Interviewer: The target is a bacterial nitric oxide dioxygenase, with this sequence: MNDQQKRLVQTSFARIVPKSEYAAKVFYGRLFEIIPEVQPLFKSDLKTQGIKLFQVISFAVCSLDNMDELLPLLHDLGRRHVKYGTQDSHYAFVGESLIWTLEKVLKDDFTPEIRQAWLDVYSLMAAAMAEAASQEIT

The starting binder is a 70-residue miniprotein: SERKRLAKFLKAFIKNFIRIQKEAGEEEGMAEFLRDAIEVFVDDFFEGDEEKAEEMLEELEKELEKELAQ

A model of the two together, with the target as the first chain:
Amino acid sequence: MNDQQKRLVQTSFARIVPKSEYAAKVFYGRLFEIIPEVQPLFKSDLKTQGIKLFQVISFAVCSLDNMDELLPLLHDLGRRHVKYGTQDSHYAFVGESLIWTLEKVLKDDFTPEIRQAWLDVYSLMAAAMAEAASQEIT
Amino acid sequence: SERKRLAKFLKAFIKNFIRIQKEAGEEEGMAEFLRDAIEVFVDDFFEGDEEKAEEMLEELEKELEKELAQ
């Protein structure tokens, strides 16, 4: 990612922060609409304090200039999620719901350039977590 | 140590998060969001070791309050 893409993600994410509770509601509503069979996996995780999507994403957003420190932590996160039944196919649906949510919350501020920058960030995160998960299959 | 690596990362995250929010003019609700983000990651990292998680959270709260006071 170039510096302009990093700033676009950081600036657009900053606008989500004050609306994060609403954005999370939009995200999970969309996720359960497009892949309803994952709802049981969130039953033990619907203790909302344990999984706050935009809080988790903020680590990547705020560390775009220092990915070497972020990647090991993403690998650790991916490994733990394998033990709790998370699958690689779920990351694609999570990504789709995230982009849809950003579009709904940011509206006209969600330009094609911002959309592409977010796709690139999410692809990096998902790939790192999926790679770690494939190494921990036991 | 993994604890030192985590503490260093989260302190940098606190500084970077606050800087980004201030530069964008989006400070409303940032402290609550930030505390939630730290809590989620620390609780997940220590995975049920409440004593270690609480010690880390207390250390990070001091850093957060220092950065917010600026």
């Amino acid at each position: 990612m170039n510096d302009q893409q990093k700033r676009l993600v950081q600036t657009s994410f900053a606008r989500i922060v004050p609306k994060s509770e609403y954005a999370a509601k939009v995200f999970y509503g969309r996720l359960f609409e497009i892949i309803p069979e994952v709802q049981p996996l969130f039953k033990s995780d619907l203790k909302t304090q344990g999984i706050k999507l935009f809080q988790v994403i903020s680590f990547a957003v705020c560390s775009l200039d220092n990915m070497d420190e972020l990647l090991p932590l993403l690998h650790d996160l991916g490994r733990r999620h394998v033990k709790y039944g998370t699958q690689d196919s779920h990351y694609a649906f999570v990504g789709e719901s995230l982009i849809w949510t950003l579009e709904k919350v940011l509206k006209d501020d969600f330009t094609p350039e911002i959309r592409q920058a977010w796709l690139d960030v999410y692809s990096l995160m998902a790939a790192a977590m999926a790679e770690a998960a494939s190494q921990e299959i036991t | 140590s993994e604890r030192k690596r985590l503490a260093k990362f989260l302190k940098a995250f606190i500084k970077n998060f606050i800087r980004i929010q201030k530069e964008a003019g989006e400070e409303e609700g940032m402290a609550e969001f930030l505390r939630d983000a730290i809590e989620v990651f620390v609780d997940d990292f220590f995975e049920g070791d409440e004593e270690k998680a609480e010690e880390m959270l207390e250390e990070l709260e001091k850093e957060l309050e220092k950065e917010l006071a600026q």

Where do they meet?

Designer: The binder's first two helices cover a mostly helical patch of the target, where greasy V17, F59, C62 and L73 lie among polar Q55, S58, D76 and R80. Every structure and outcome here is a computer prediction, unconfirmed by experiment. Changed positions are always the binder's, and the residues they touch are the target's.

Interviewer: What about F to E at position 17, with E to D at 26?

Designer: F17 rests against V17 and C62, and loop residue E26 against A14 and R15. Predicted binding is far weaker. The model cannot place this design reliably, though burying a charge on a greasy surface is a plausible cause.

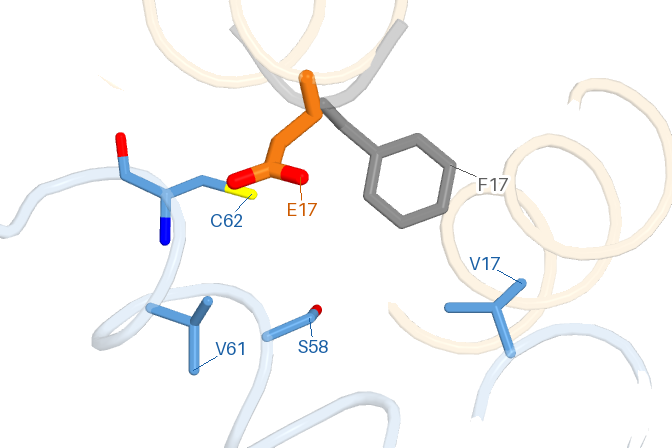
F17E laid onto the earlier pose near target V17, S58 and C62, with the old side chain gray, the new orange and the target's residues blue. Each close-up shows one of several predicted models, with close polar atoms joined by dashes; the text counts only contacts that most of the models share.

Interviewer: And M to N at position 30, with I to A at 38?

Designer: M30 grazes V17, and I38 has no lasting contact. It's a predicted loss. N30 reaches V17 and P18, but binder Q21 loses its hydrogen bond to A14. Removing two hydrophobic side chains may loosen the binder's core.

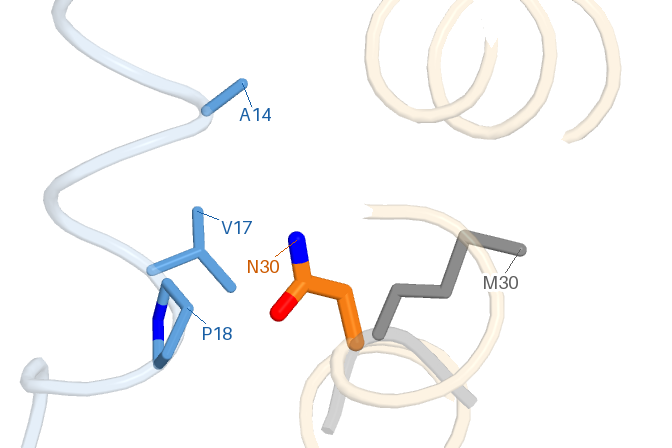
M30N beside target A14, V17 and P18.

Interviewer: F to A at position 9, and D to F at 44?

Designer: F9 lies against F59, E69 and L73, while D44 forms a salt bridge with R80. Predicted binding hardly moves. A9 gives up most of its contact, while F44 settles against L77 and R80, so the changes may offset each other.

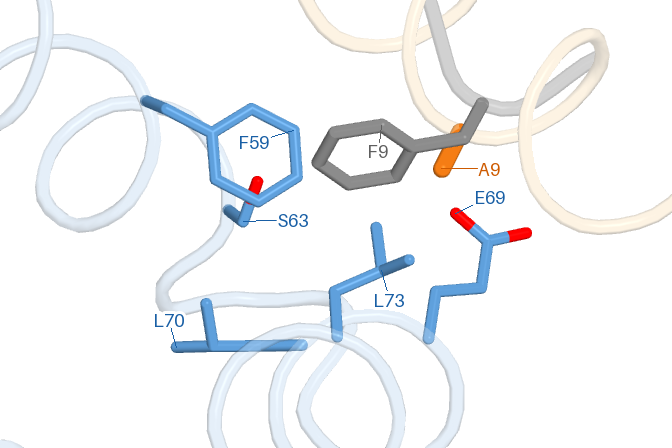
F9A near target F59, E69 and L73.

Interviewer: E to Y at position 28, with D to E at 44?

Designer: E28 only brushes P18, and D44 pairs with R80. The model sees no real difference. Y28 leans on P18 and E44 loses the salt bridge, suggesting that bridge is dispensable.

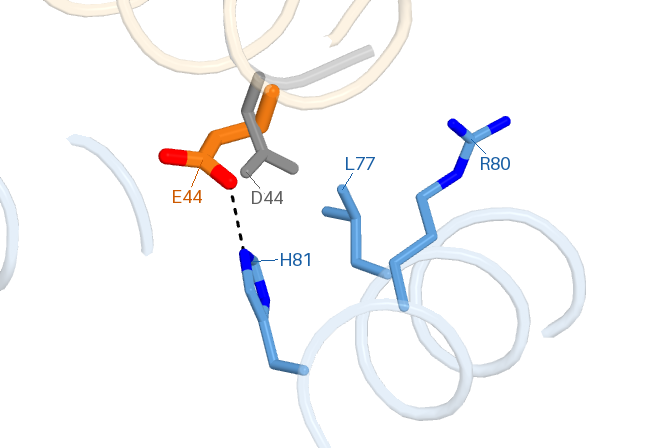
D44E near target L77, R80 and H81.

Interviewer: L to K at position 10, and E to D at 47?

Designer: L10 touches F59; E47 has no regular partner. This design is less likely to bind, by the model. K10 only skims Q55 and F59, and D47 remains unengaged. Lysine probably makes a poor neighbour for that aromatic ring.

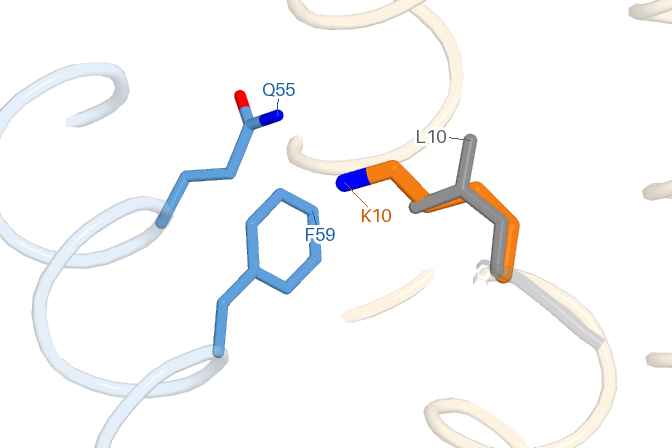
L10K beside target Q55 and F59.

Interviewer: What of I to R at position 20, with A to L at 37?

Designer: I20 sits against Q10 and C62, and A37 against Q55. The pair is predicted to diminish binding. R20 gains a salt bridge to D65 and L37 reaches F59, but binder N16 loses its hydrogen bond to C62. The larger side chains may disturb the fit.

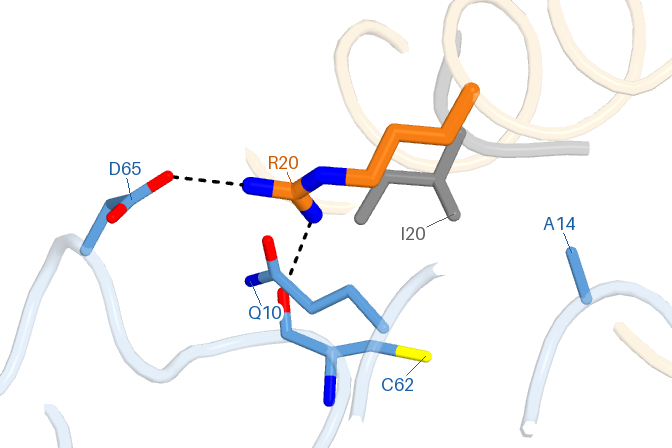
I20R among target Q10, C62 and D65.

Interviewer: A to L at position 24, and V to F at 40?

Designer: A24 grazes A14, and V40 touches K52. Predicted binding is weaker. L24 meets T11 and F40 meets V56 and L77, while binder I20 leaves C62. Added bulk may shift the helices.

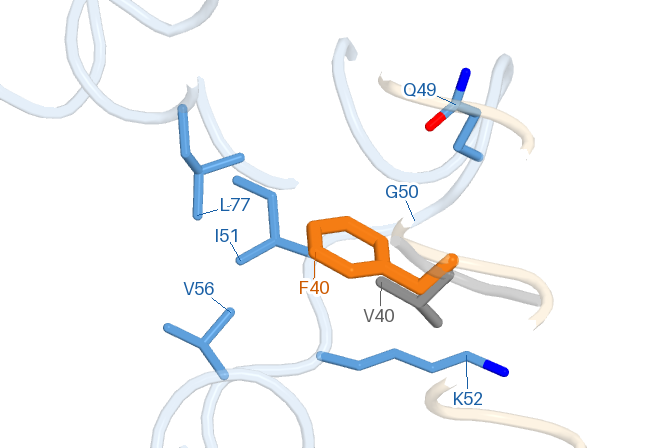
V40F near target K52, V56 and L77.

Interviewer: E to I at position 28, with A to D at 37?

Designer: E28 brushes P18, and A37 rests on Q55. The prediction is essentially level. I28 stays peripheral, while D37 hydrogen-bonds to Q55 and S58. Binder contacts with L73 and R80 disappear, perhaps cancelling any benefit.

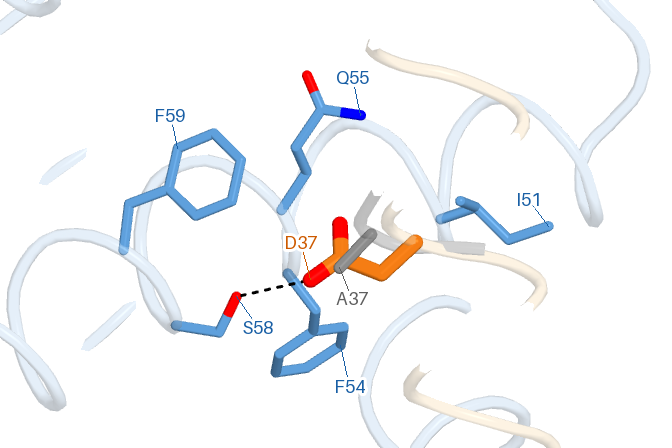
A37D beside target Q55 and S58.

Interviewer: F to Y at position 13, and Q to F at 21?

Designer: Binder F13 lies over S58, F59 and C62. Q21 touches A14 and V17 and hydrogen-bonds to A14's backbone. This is a predicted gain, and the design replaces the start as the incumbent. Y13 keeps the ring's contacts and adds a hydrogen bond to S58, while F21 covers the target's F13, A14 and V17. Both look well matched to their surroundings, so either could be responsible.

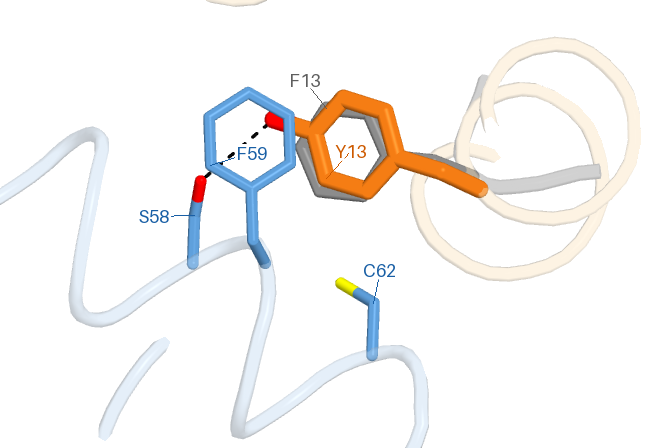
F13Y against target S58, F59 and C62.

Interviewer: From there, V to S at position 40, with F to Y at 41?

Designer: In the incumbent, V40 grazes Q55 and F41 touches F59. Predicted binding is stronger, so both changes carry forward into a new incumbent. Y41 spans F59, L73 and L77 and hydrogen-bonds to D76, and binder R5 now engages D68 and E69. S40 contributes little contact. Tyrosine plausibly suits a greasy patch with an acidic rim, though its effect isn't isolated.

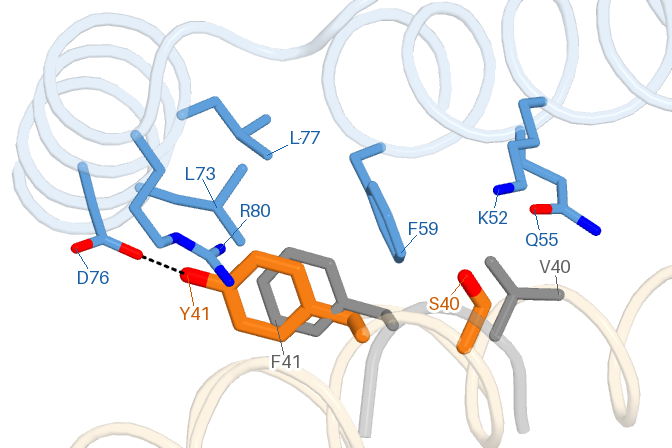
F41Y and V40S near target Q55, F59, L73, D76 and L77.

Interviewer: I to L at position 20, and F to Y at 33?

Designer: I20 touches Q10 and C62; F33 sits among V17, F54, Q55 and S58. The model makes this design less likely to bind. L20 loses C62, and Y33 hydrogen-bonds to F54's backbone but keeps close packing only with V17. Exact shape seems to matter here.

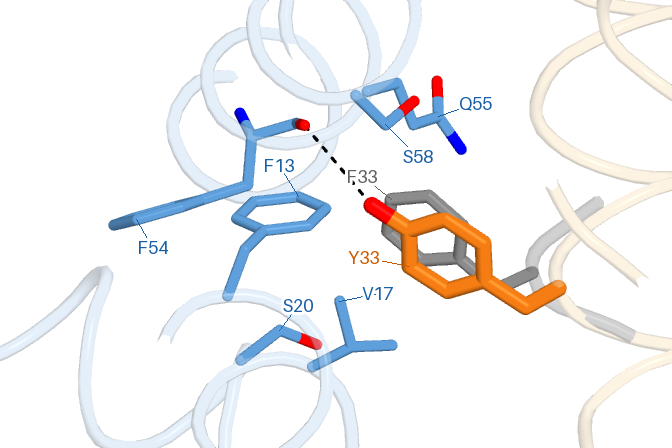
F33Y among target V17, F54, Q55 and S58.

Interviewer: A to L at position 24, this time with D to S at 44?

Designer: A24 lightly touches T11 and A14, as D44 does R80. The result is a predicted loss. L24 presses on T11, S44 stays marginal, and binder E26 loses R15. Both designs with L24 fall back, hinting that space there is limited.

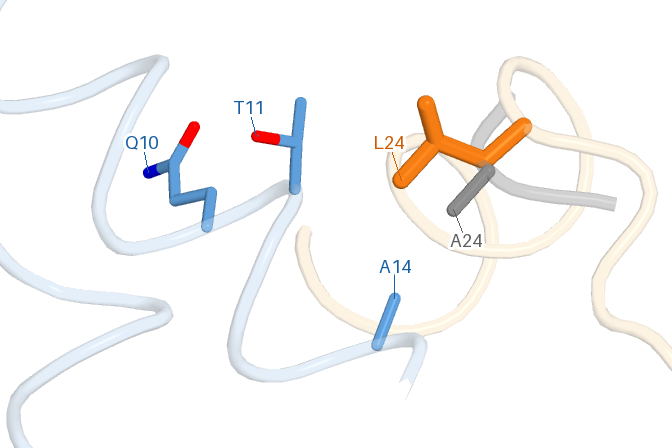
A24L beside target Q10, T11 and A14.

Interviewer: F to S at position 33, with F to Y at 45?

Designer: F33 fills the space by V17, F54, Q55 and S58, while F45 brushes R80. Binding weakens in the prediction. S33 retains only F54, and Y45's backbone hydrogen bond to R80 apparently cannot make up for the missing ring.

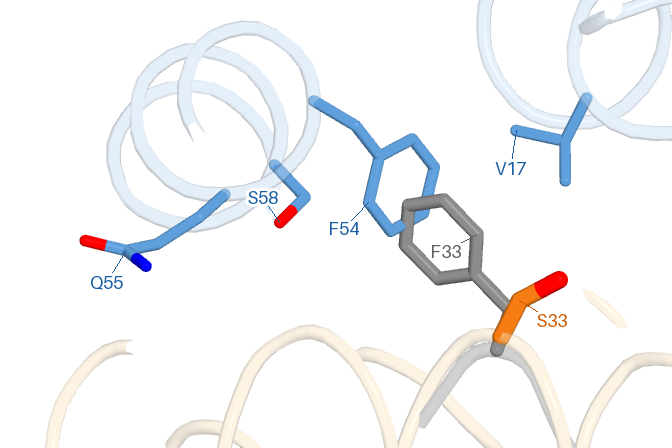
F33S near target V17, F54, Q55 and S58.

Interviewer: Y to A at position 13, and E to V at 26?

Designer: Y13 covers S58, F59 and C62, with its hydrogen bond to S58; E26 touches A14 and R15. The predicted loss is large. A13 reaches only F59, whereas V26 keeps its neighbours and adds P18. Losing the central ring is the likelier cause.

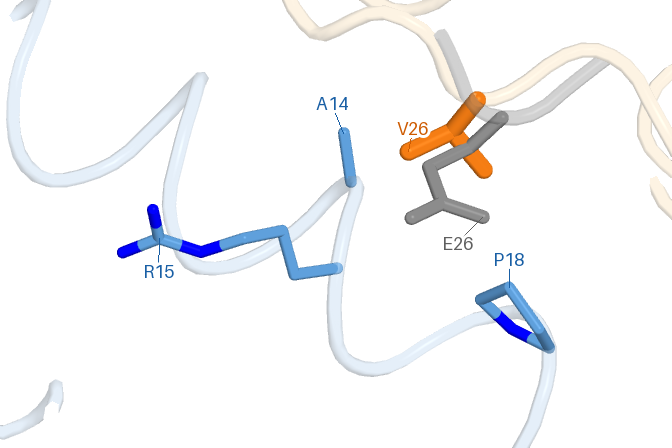
E26V beside target A14, R15 and P18.

Interviewer: E to Y at position 26, with E to D at 59?

Designer: E26 lies on A14 and R15, and binder E59, in the third helix, makes no sustained contact. Predicted binding stays about where it is. Y26 adds P18 and D59 adds nothing, so position 26 apparently doesn't need its charge.

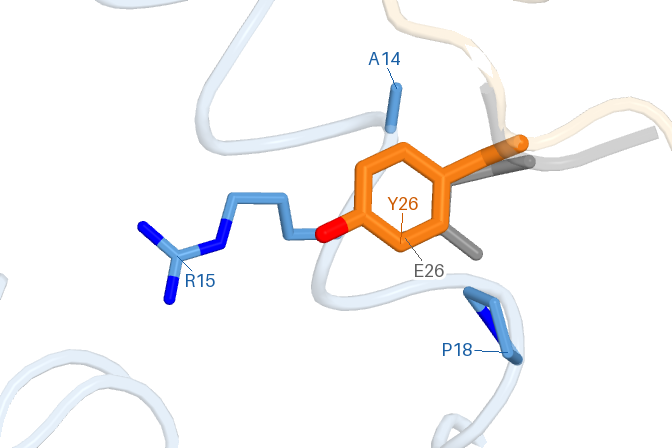
E26Y beside target A14, R15 and P18.

Interviewer: F to T at position 17, and F to I at 21?

Designer: F17 touches C62, and F21 covers the target's F13, A14 and V17. By the model, binding is much less likely. T17 still meets C62, but I21 loses target F13. Smaller, branched side chains probably leave this surface underfilled.

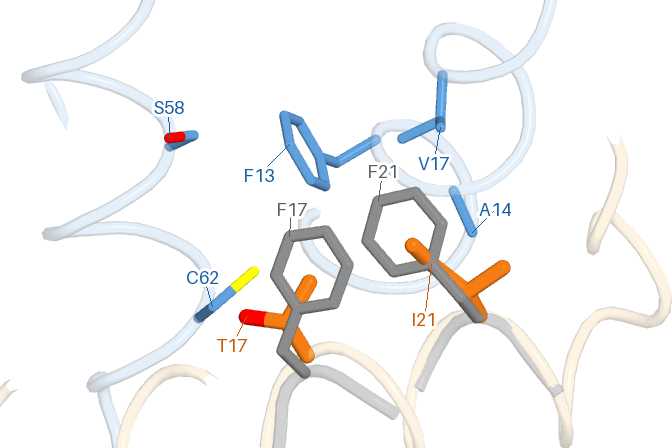
F21I and F17T near target F13, A14, V17 and C62.

Interviewer: I to E at position 20, with F to K at 21?

Designer: I20 rests on Q10 and C62, and F21 on the patch around A14. These changes are predicted to diminish binding sharply. E20 hydrogen-bonds to Q10 and K21 to A14's backbone, but contact with target F13 goes. Those bonds probably cannot repay stripping water from two charges.

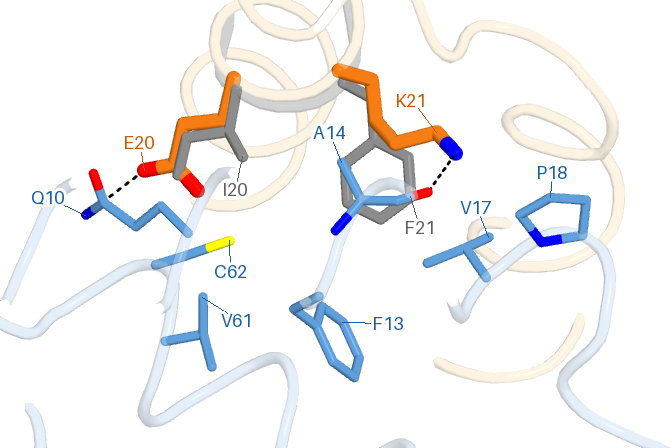
F21K and I20E near target Q10, F13, A14, V17 and C62.

Interviewer: D to S at position 36, and Y to R at 41?

Designer: D36 grazes Q55, while Y41 spans F59, L73 and L77 and bonds to D76. There is no clear predicted gain or loss. S36 hydrogen-bonds to Q55. R41 keeps F59 and L73 and forms a salt bridge with D76, though it nears the like-charged R80. Its long stem and polar tip may stand in for tyrosine.

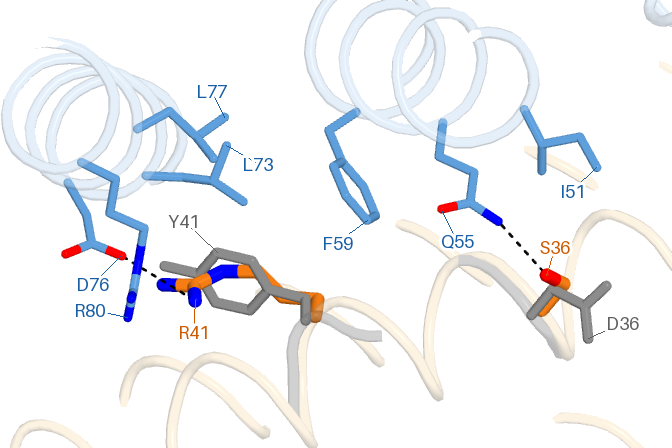
Y41R and D36S near target Q55, F59, L73, D76 and R80.

Interviewer: I to S at position 20, with F to Y at 21?

Designer: I20 contacts Q10 and C62; F21 contacts the target's F13, A14 and V17. Predicted binding drops. S20 loses C62, and Y21 trades target F13 for P18. Both appear to cover the hydrophobic surface less well.

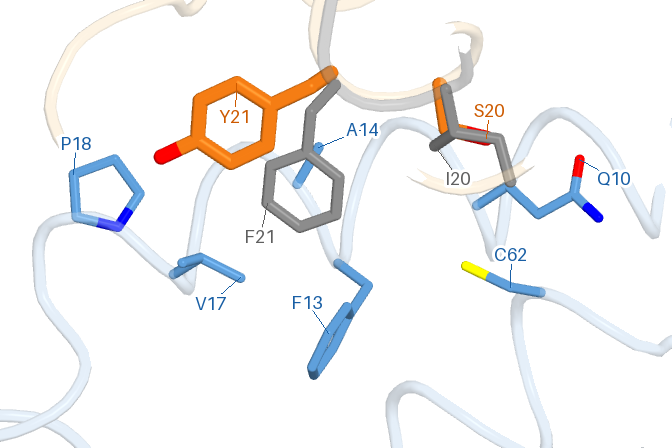
F21Y and I20S near target Q10, F13, V17, P18 and C62.

Interviewer: Which design comes out best overall?

Designer: The incumbent, with F to Y at 13, Q to F at 21, V to S at 40 and F to Y at 41. Its modelled interface is confident, and it is predicted to bind better than the start: SERKRLAKFLKAYIKNFIRIFKEAGEEEGMAEFLRDAIESYVDDFFEGDEEKAEEMLEELEKELEKELAQ

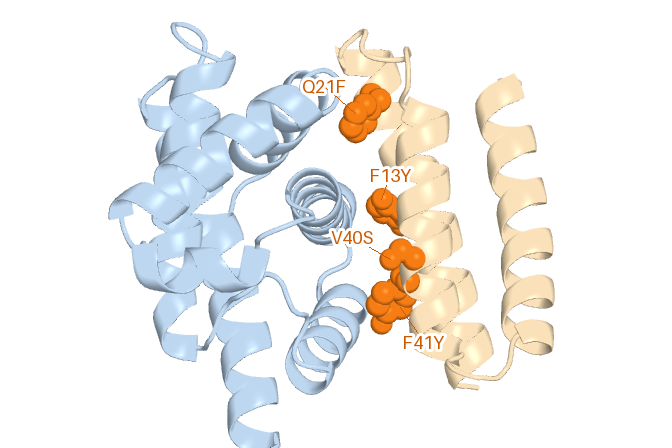
The final complex, with the target pale blue, the binder pale orange and side chains that differ from the start as orange spheres.

Interviewer: So what does this target want from a binder?

Designer: The predictions favor an aromatic core, though paired changes leave individual credit uncertain. That means tyrosine at binder position 13 to reach target S58, phenylalanine at 17, 21 and 33 over the surface around target V17, F54 and C62, and isoleucine at 20. Position 41 suits a side chain that crosses target F59 and L73 and offers a polar tip to D76. Binder positions 26, 28 and 44 look more tolerant.

The predictions argue against shrinking the central rings, placing charges at binder positions 10, 17, 20 or 21, and adding bulk at 24. Hydroxyls look welcome at 13 and 41, but not at 21 or 33, and an extra hydrogen bond seems a poor trade for hydrophobic fit.